# Nanobody contacts on a Galbibacter lipocalin family protein

Target, a lipocalin family protein from Galbibacter: MKRFLFFSLLTLFITFTSCSNDDDGYTPYNQRLIGQWFLTGVTQNGMLTAPDECTSQTYLNFVNLEDVITQSYGKDMNDVCNSTAAEAFKYAVSENLQLVLFDDEEAFNIFDIIDLTGNELTIEDSGNGIQLVFQK

Starting nanobody (VHH), numbered sequentially along the chain: EVQLVESGGGLVQPGGSLRLSCAASGFTLSKANMSWVRQAPGKGLEWVSYIGSLFGATNYADSVKGRFTISRDNSKNTLYLQMNSLRAEDTASYYCARWDPYYETYDVWGQGTLVTVSS

Co-folded model of the target and the binder:
Amino acid sequence: MKRFLFFSLLTLFITFTSCSNDDDGYTPYNQRLIGQWFLTGVTQNGMLTAPDECTSQTYLNFVNLEDVITQSYGKDMNDVCNSTAAEAFKYAVSENLQLVLFDDEEAFNIFDIIDLTGNELTIEDSGNGIQLVFQK
Amino acid sequence: EVQLVESGGGLVQPGGSLRLSCAASGFTLSKANMSWVRQAPGKGLEWVSYIGSLFGATNYADSVKGRFTISRDNSKNTLYLQMNSLRAEDTASYYCARWDPYYETYDVWGQGTLVTVSS
């Protein structure tokens, strides 16, 4: 009676929930980013949380292939909605899919691009797992 | 010259509160990624809290969640750590540090401020 060892290929159901066929692989990420994206998720107190109505006005506006405008909104201690001035930065997307922001030609922040669809951008702040979710 | 200077440490009873300050000079704090890191006597460094640039996203070590709050005042170029419900195990030197996202390391440190929680 011969027993053969069956290496059970653990059938990972590679369920290709093929979630995105929008990424054609040739469209530069800079071009896919163009437009205005509003904040819909932010890590607060260690949890990814939907922002309130004031904070949700926060945006990234990728004006062209190298310029981005951003403005942050938040409530002050009197529960009054305030904003920063709109600020312009240069940006680039690295081969490692990092969104790099430049001030005066020096990189000052780097985000990993976790997901980019036609209407959703998820980025992660390197070094502490803080996530930001934006939608068009 | 880039500098970080902590202040506000001291002796406090268990259950008390303290606010630490970290004055930044030579760079714009609102564009920096910042942490509080602590070192208990005879122990290694323990990360406490983080605030990201631009959008104010925050994260905390489990040991301090709900008790500590990181914030910044961009008009004063100053980082804060509000510490409430202090415990003996919070006794440490507290440092503010700037995160360098390119090299993935802290590139600027303050000299620290001592917090002692004791009866």

All structures and effects on binding described here came from computation, not experiment.

## CDR2 and its neighbouring loops

Variant 1 introduced A32S, A57L and E104L into the starting nanobody. A57 packed against target I130, E104 grazed target S126, and A32 had no steady partner. The set was predicted to be tolerated, and the start remained the incumbent, the best design so far. L57 reached target D125 and L132 as well, but binder F55 lost target T58, perhaps offsetting the extra packing.

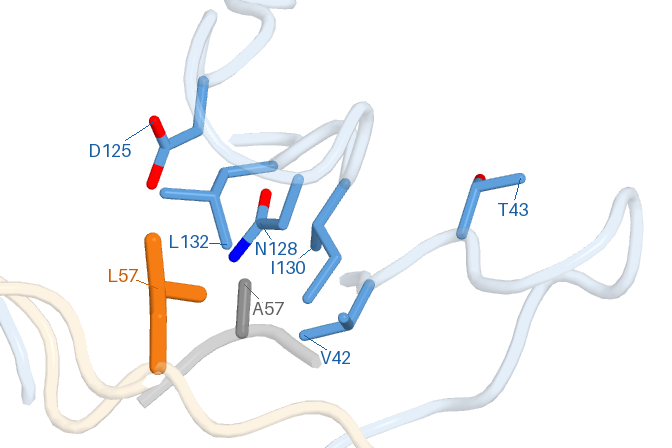
A57L near target D125, I130 and L132, with the old side chain gray, the new one orange and target residues blue. Throughout, dashed lines are the polar contacts of just the one model drawn; a bond that most other predictions lack is treated as absent in the text.

Variant 2 paired Y50L with Y102F. Y50 hydrogen-bonded to target D125 and lay against N128 and I130, while Y102 rested on target I110. Computed binding went down. L50 retained only target N128, and F102 moved to target F108. Leucine has no hydroxyl to offer a carboxylate, which may explain the decline.

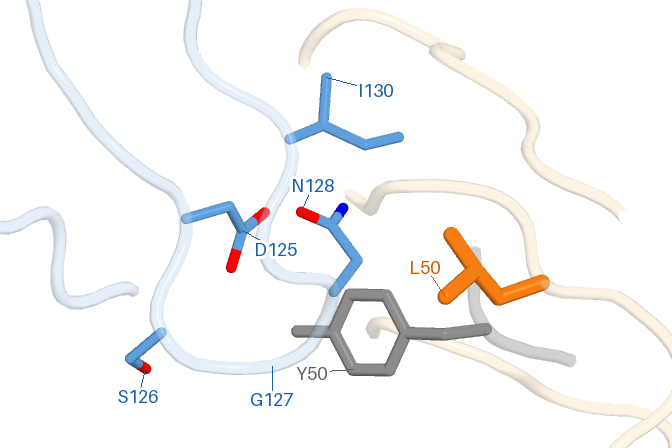
Y50L near target D125, N128 and I130.

Variant 3 tried K31R and A57G. K31 formed a salt bridge with target D103 and touched F89; A57 contacted target I130. The predicted effect was neutral, leaving the incumbent in place. Arginine reproduced the contacts of lysine, and G57 merely brushed the target, suggesting that the alanine methyl contributed little.

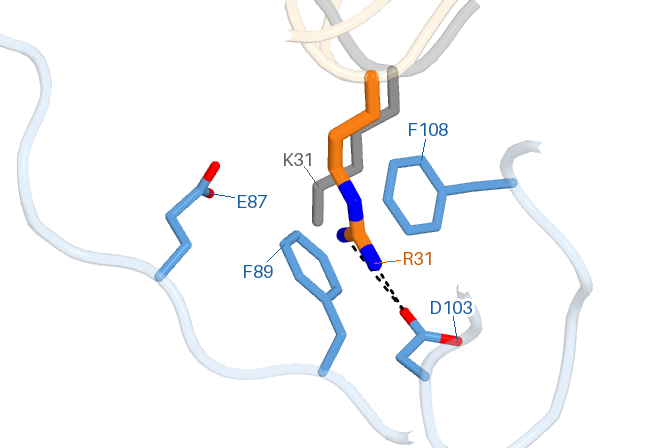
K31R near target F89 and D103.

Variant 4 combined N33Y, Y50R and E104L. N33 hydrogen-bonded to target N109, Y50 did so to target D125, and E104 skimmed target S126. It underperformed badly in silico. No reliable binding arrangement emerged, so contacts could not explain the result. E104L had been tolerated in variant 1, casting suspicion on the other mutations.

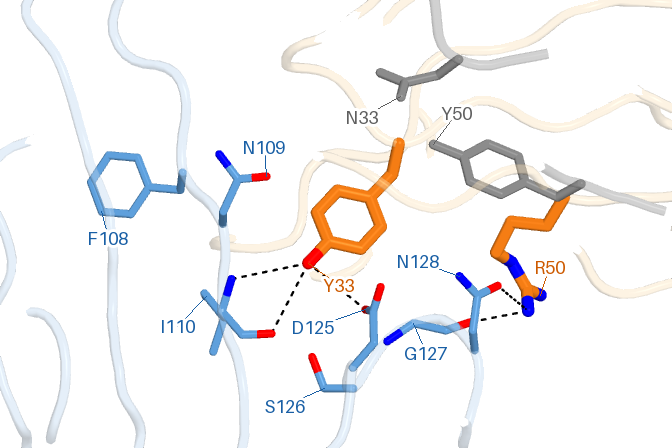
Y50R and N33Y near target N109, D125 and N128.

Variant 5 brought together G56F and Y102F. G56 had no consistent partner, and Y102 touched target I110. This variant ranked higher and became the incumbent. The nanobody shifted, with F56 covering target S72, Y73, G74 and T84, and F102 spreading over target A107, F108, N109 and I110. An aromatic ring probably filled surface that glycine had left bare, although neither mutation was tested alone.

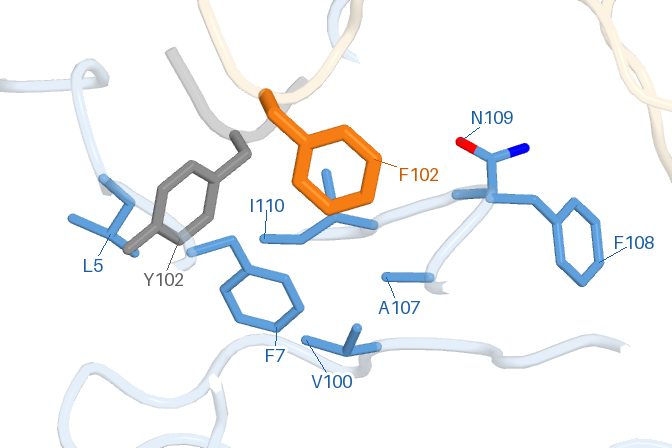
Y102F near target A107, F108, N109 and I110.

## The target's polar surface

Variant 6 added G52P, S53N and E104R. G52 grazed target D125, S53 hydrogen-bonded to target N109, and E104 now formed a salt bridge with target R3. Computed binding hardly moved, and the mutations were not kept. P52 and N53 preserved the old contacts, while R104 paired with target D112. Exchanging one salt bridge for another may have brought little net gain.

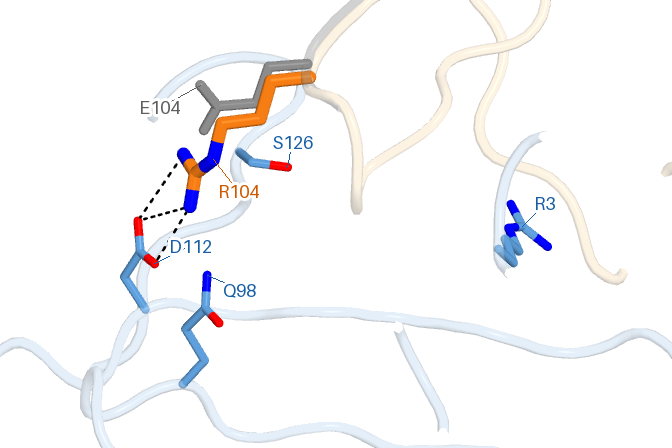
E104R near target R3 and D112.

Variant 7 carried K31R, S53N and L54I. K31 paired with target D103 and touched F89 and F108, S53 bonded to target N109, and L54 lay against target F111. The predicted effect was negative. R31 added a salt bridge to target E87 but left both aromatic rings, while N53 and I54 kept their partners. The nanobody also shifted, and binder W99 lost a hydrogen bond to target S126. Such losses may have outweighed the new charge pair.

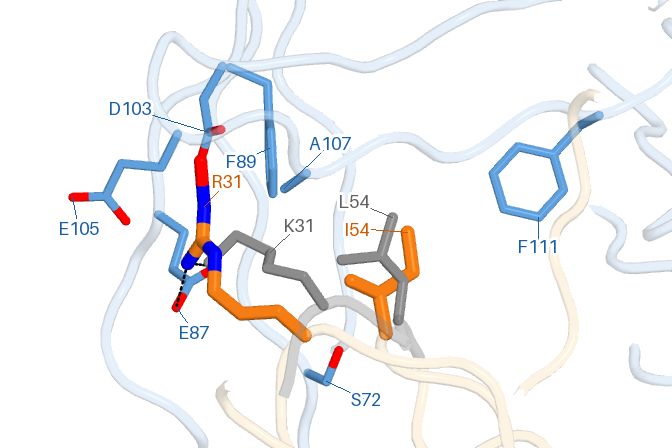
L54I and K31R near target E87, D103 and F111.

Variant 8 tested N33D and Y50H. N33 hydrogen-bonded to target N109; Y50 bonded to target D125 and packed along G127 and N128. It ranked lower than the incumbent. D33 placed a negative charge close to target D125, and the shorter H50 no longer bonded to that residue. Repulsion and the missing hydrogen bond were both plausible causes.

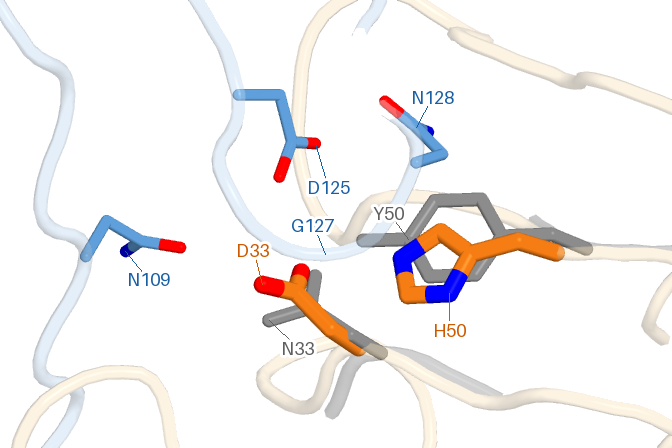
Y50H and N33D near target N109, D125 and N128.

Variant 9 grouped K31R, S53N and E104R, at positions whose partners included target D103, N109 and R3, respectively. The combination was predicted to be advantageous and became the incumbent. R31 bridged target D103 and E106, N53 hydrogen-bonded to both target N109 and the F108 backbone, and R104 paired with target D112. Binder D100 took over the salt bridge to target R3. Arginine and asparagine can each engage several polar partners, which probably helped. Yet each mutation had appeared earlier without an overall gain, so any benefit seemed to depend on context.

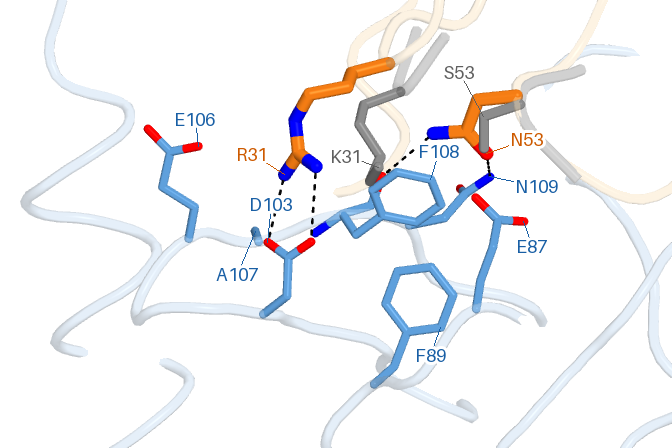
K31R and S53N near target D103, E106, F108 and N109.

## The hydrophobic contacts

Variant 10 introduced L54R, N59Y and F102W. L54 nestled against target F89, F108 and F111; N59 touched target Q44, N128 and I130; and F102 covered target V100, A107, N109 and I110. Computed binding fell sharply. In a shifted complex, R54 kept only target F89, Y59 lay on target V42, I130 and L132, and W102 touched target F7 and I110. A charge among aromatic rings and the added bulk could each have disturbed the fit.

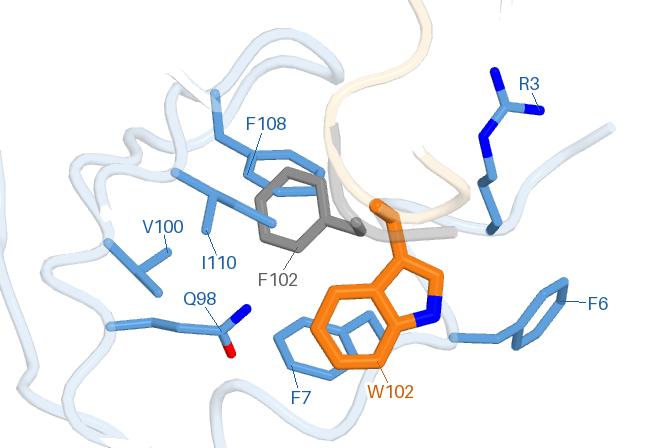
F102W near target F7, V100 and I110.

Variant 11 made A32S and L54I. A32 lacked a steady partner, whereas L54 contacted target F89, F108 and F111. The variant ranked about level and did not replace the incumbent. S32 remained unengaged, and I54 retained target F108 and F111. A similar hydrophobic side chain apparently sufficed here, so isoleucine alone was an unlikely explanation for variant 7.

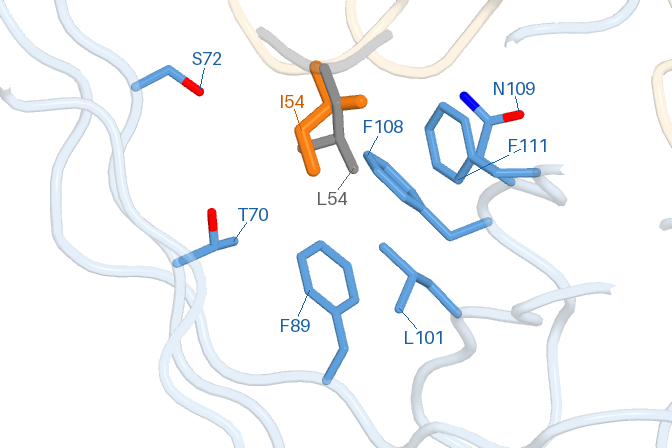
L54I near target F89, F108 and F111.

Variant 12 comprised R31K, F56G and F102L. R31 paired with target D103 and E106, F56 covered target S72 to G74 and T84, and F102 lay on target V100, A107, N109 and I110. It was predicted to be severely damaging. K31 lost the salt bridge to target E106, G56 only grazed target S72, and L102 touched just target F108 and I110. Removing the rings probably cost substantial packing, though their share could not be separated from that of R31K.

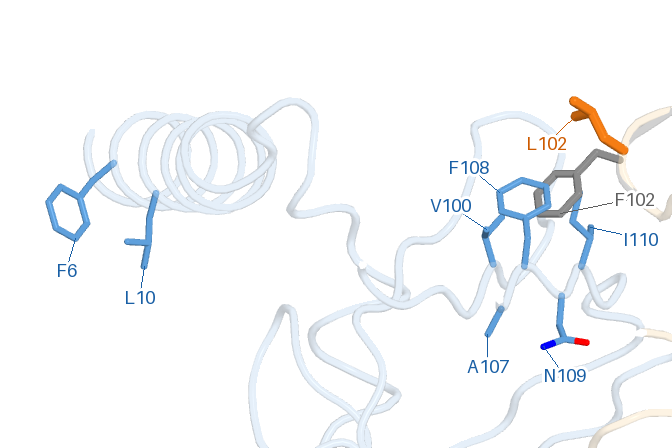
F102L near target V100, A107, F108 and I110.

Variant 13 combined N53S, L54I and F102L. N53 bonded to target N109 and the F108 backbone, L54 sat against target F89, F108 and F111, and F102 spanned target V100, A107, N109 and I110. It underperformed in silico. S53 lost the backbone bond, I54 touched target T70 and F111, and L102 held only target I110. Since L54I had been tolerated in variant 11, the smaller residues at 53 and 102 were the likelier causes.

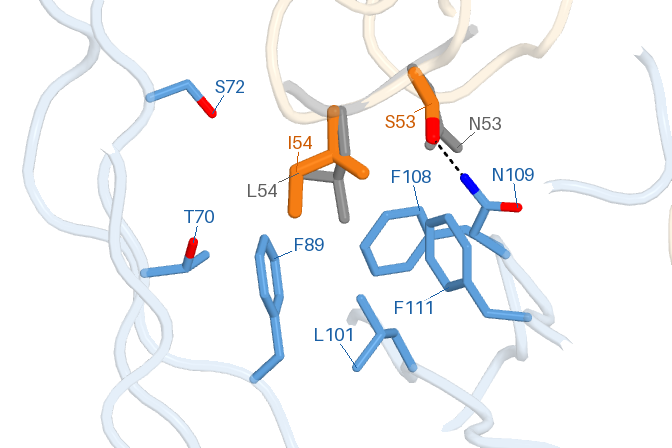
L54I and N53S near target T70, F108, N109 and F111.

Variant 14 tried R31W, F55L and F56L. R31 paired with target D103 and E106. F55 packed among target L60, F111, L132 and F134, with a backbone hydrogen bond to S72, and F56 covered target S72 to G74 and T84. The predicted effect was strongly negative. W31 touched target F108 but could form no salt bridges, L55 lost target L60 and the S72 bond, and L56 kept only target S72. Hydrophobicity alone apparently could not replace the charge and the broad rings.

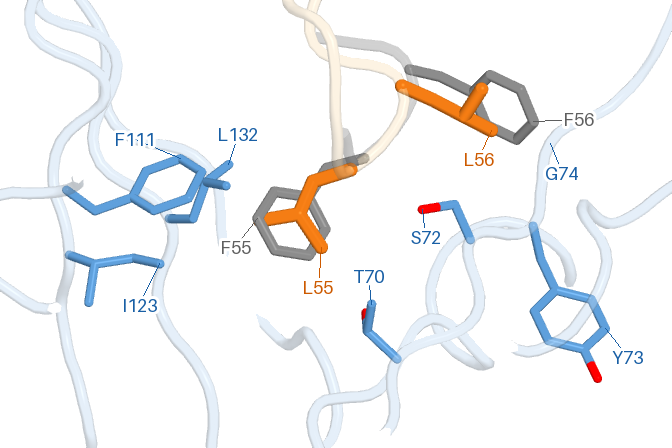
F55L and F56L near target S72, Y73, F111 and L132.

## CDR3 and the flanks of CDR2

Variant 15 carried Y103R and D107N. Y103 brushed target F6, and D107 formed a salt bridge with target R3. Computed binding was essentially unchanged, and the incumbent stayed. Neither new residue found a steady partner, and binder D100 also lost target R3. Those salt bridges therefore seemed dispensable.

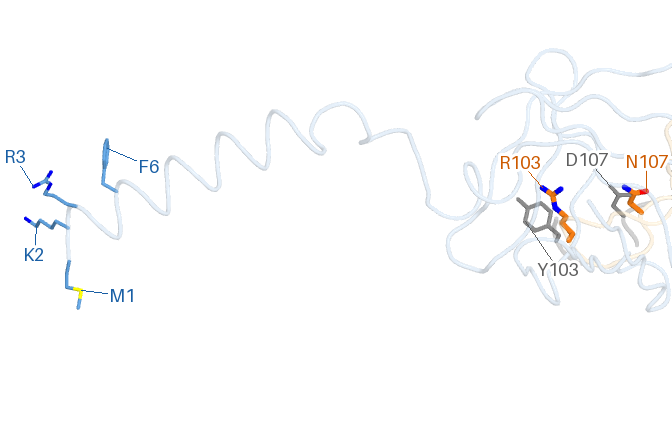
D107N and Y103R near target R3 and F6.

Variant 16 introduced G52P, A57Q and Y103T. G52 and A57 barely reached target D125, and Y103 grazed target F6. It outperformed the incumbent in silico and replaced it. Q57 packed against target V42 and L132 and made a backbone hydrogen bond with N128, while P52 and T103 gained no contacts. Glutamine's combination of packing and polar bonding may have mattered, since leucine had added only packing in variant 1. Proline could also have stiffened the loop, and no mutation was isolated.

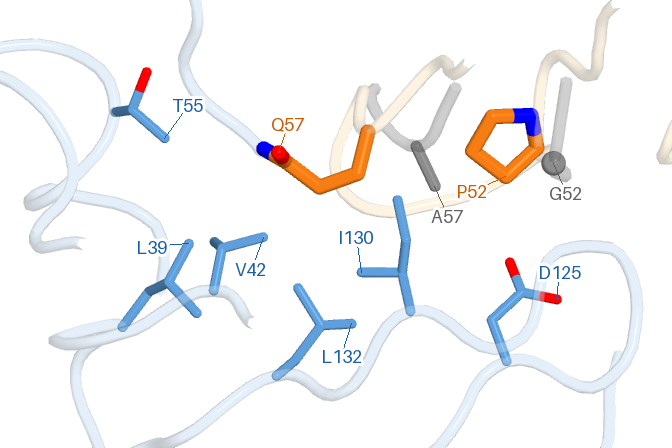
A57Q and G52P near target V42, D125 and L132.

Variant 17 tested Y50K, F56I and F102Y. Y50 hydrogen-bonded to target D125, F56 covered target S72 to G74 and T84, and F102 contacted target V100, A107, N109 and I110. The variant ranked far lower. Despite its positive charge, K50 did not pair with target D125 and touched only N128. I56 kept just target S72 and Y73, and Y102 only target I110. Lost contacts at all three positions probably contributed.

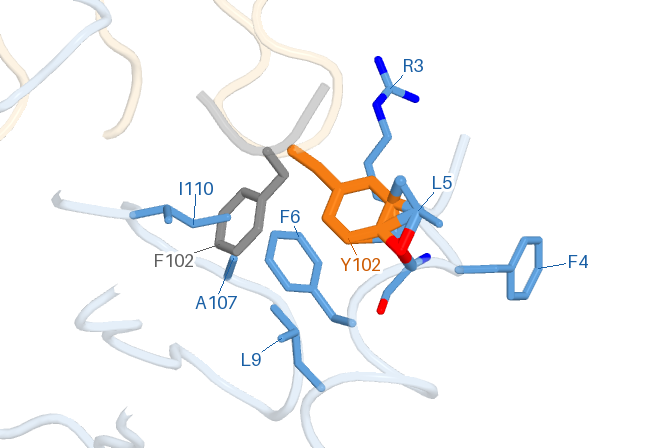
F102Y near target A107 and I110.

## The whole interface

Variant 16 was the best design overall, ranking far above the start with a confidently predicted interface. It carried K31R, G52P, S53N, G56F, A57Q, Y102F, Y103T and E104R.

Final nanobody: EVQLVESGGGLVQPGGSLRLSCAASGFTLSRANMSWVRQAPGKGLEWVSYIPNLFFQTNYADSVKGRFTISRDNSKNTLYLQMNSLRAEDTASYYCARWDPFTRTYDVWGQGTLVTVSS

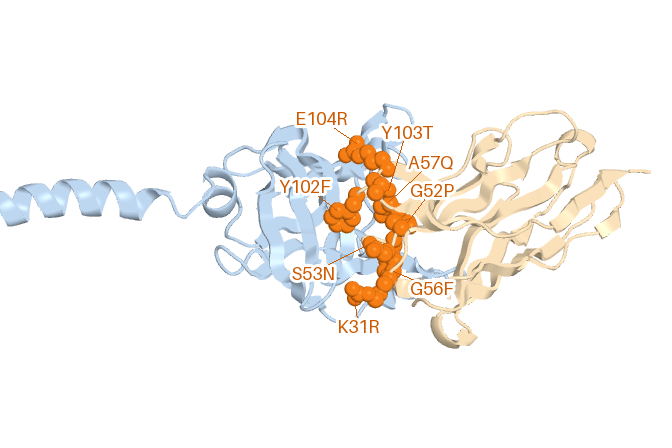
The final complex, with the target pale blue, the binder pale orange and side chains that differ from the start as orange spheres.

The predictions favored a hydrophobic CDR2 core: leucine, or in some contexts isoleucine, at binder position 54 against target F108 and F111; phenylalanine at 55 among target L60, F111, L132 and F134; and phenylalanine at 56 over target S72 to G74 and T84. In CDR3, they favored phenylalanine at 102 against target V100, A107, N109 and I110, alongside the unvaried binder W99 and P101.

Around this core, the preferred polar pairings were binder Y50 with target D125, N53 with target N109 and the F108 backbone, Q57 with target N128, and R31 and R104 with target D103 and D112, respectively. Binder positions 32, 103 and 107 appeared permissive.

Although the evidence came from combined mutations, the predictions argued against replacing binder Y50, shrinking the rings at 55, 56 or 102, enlarging the ring at 102, charging position 54, or placing an acidic side chain beside target D125.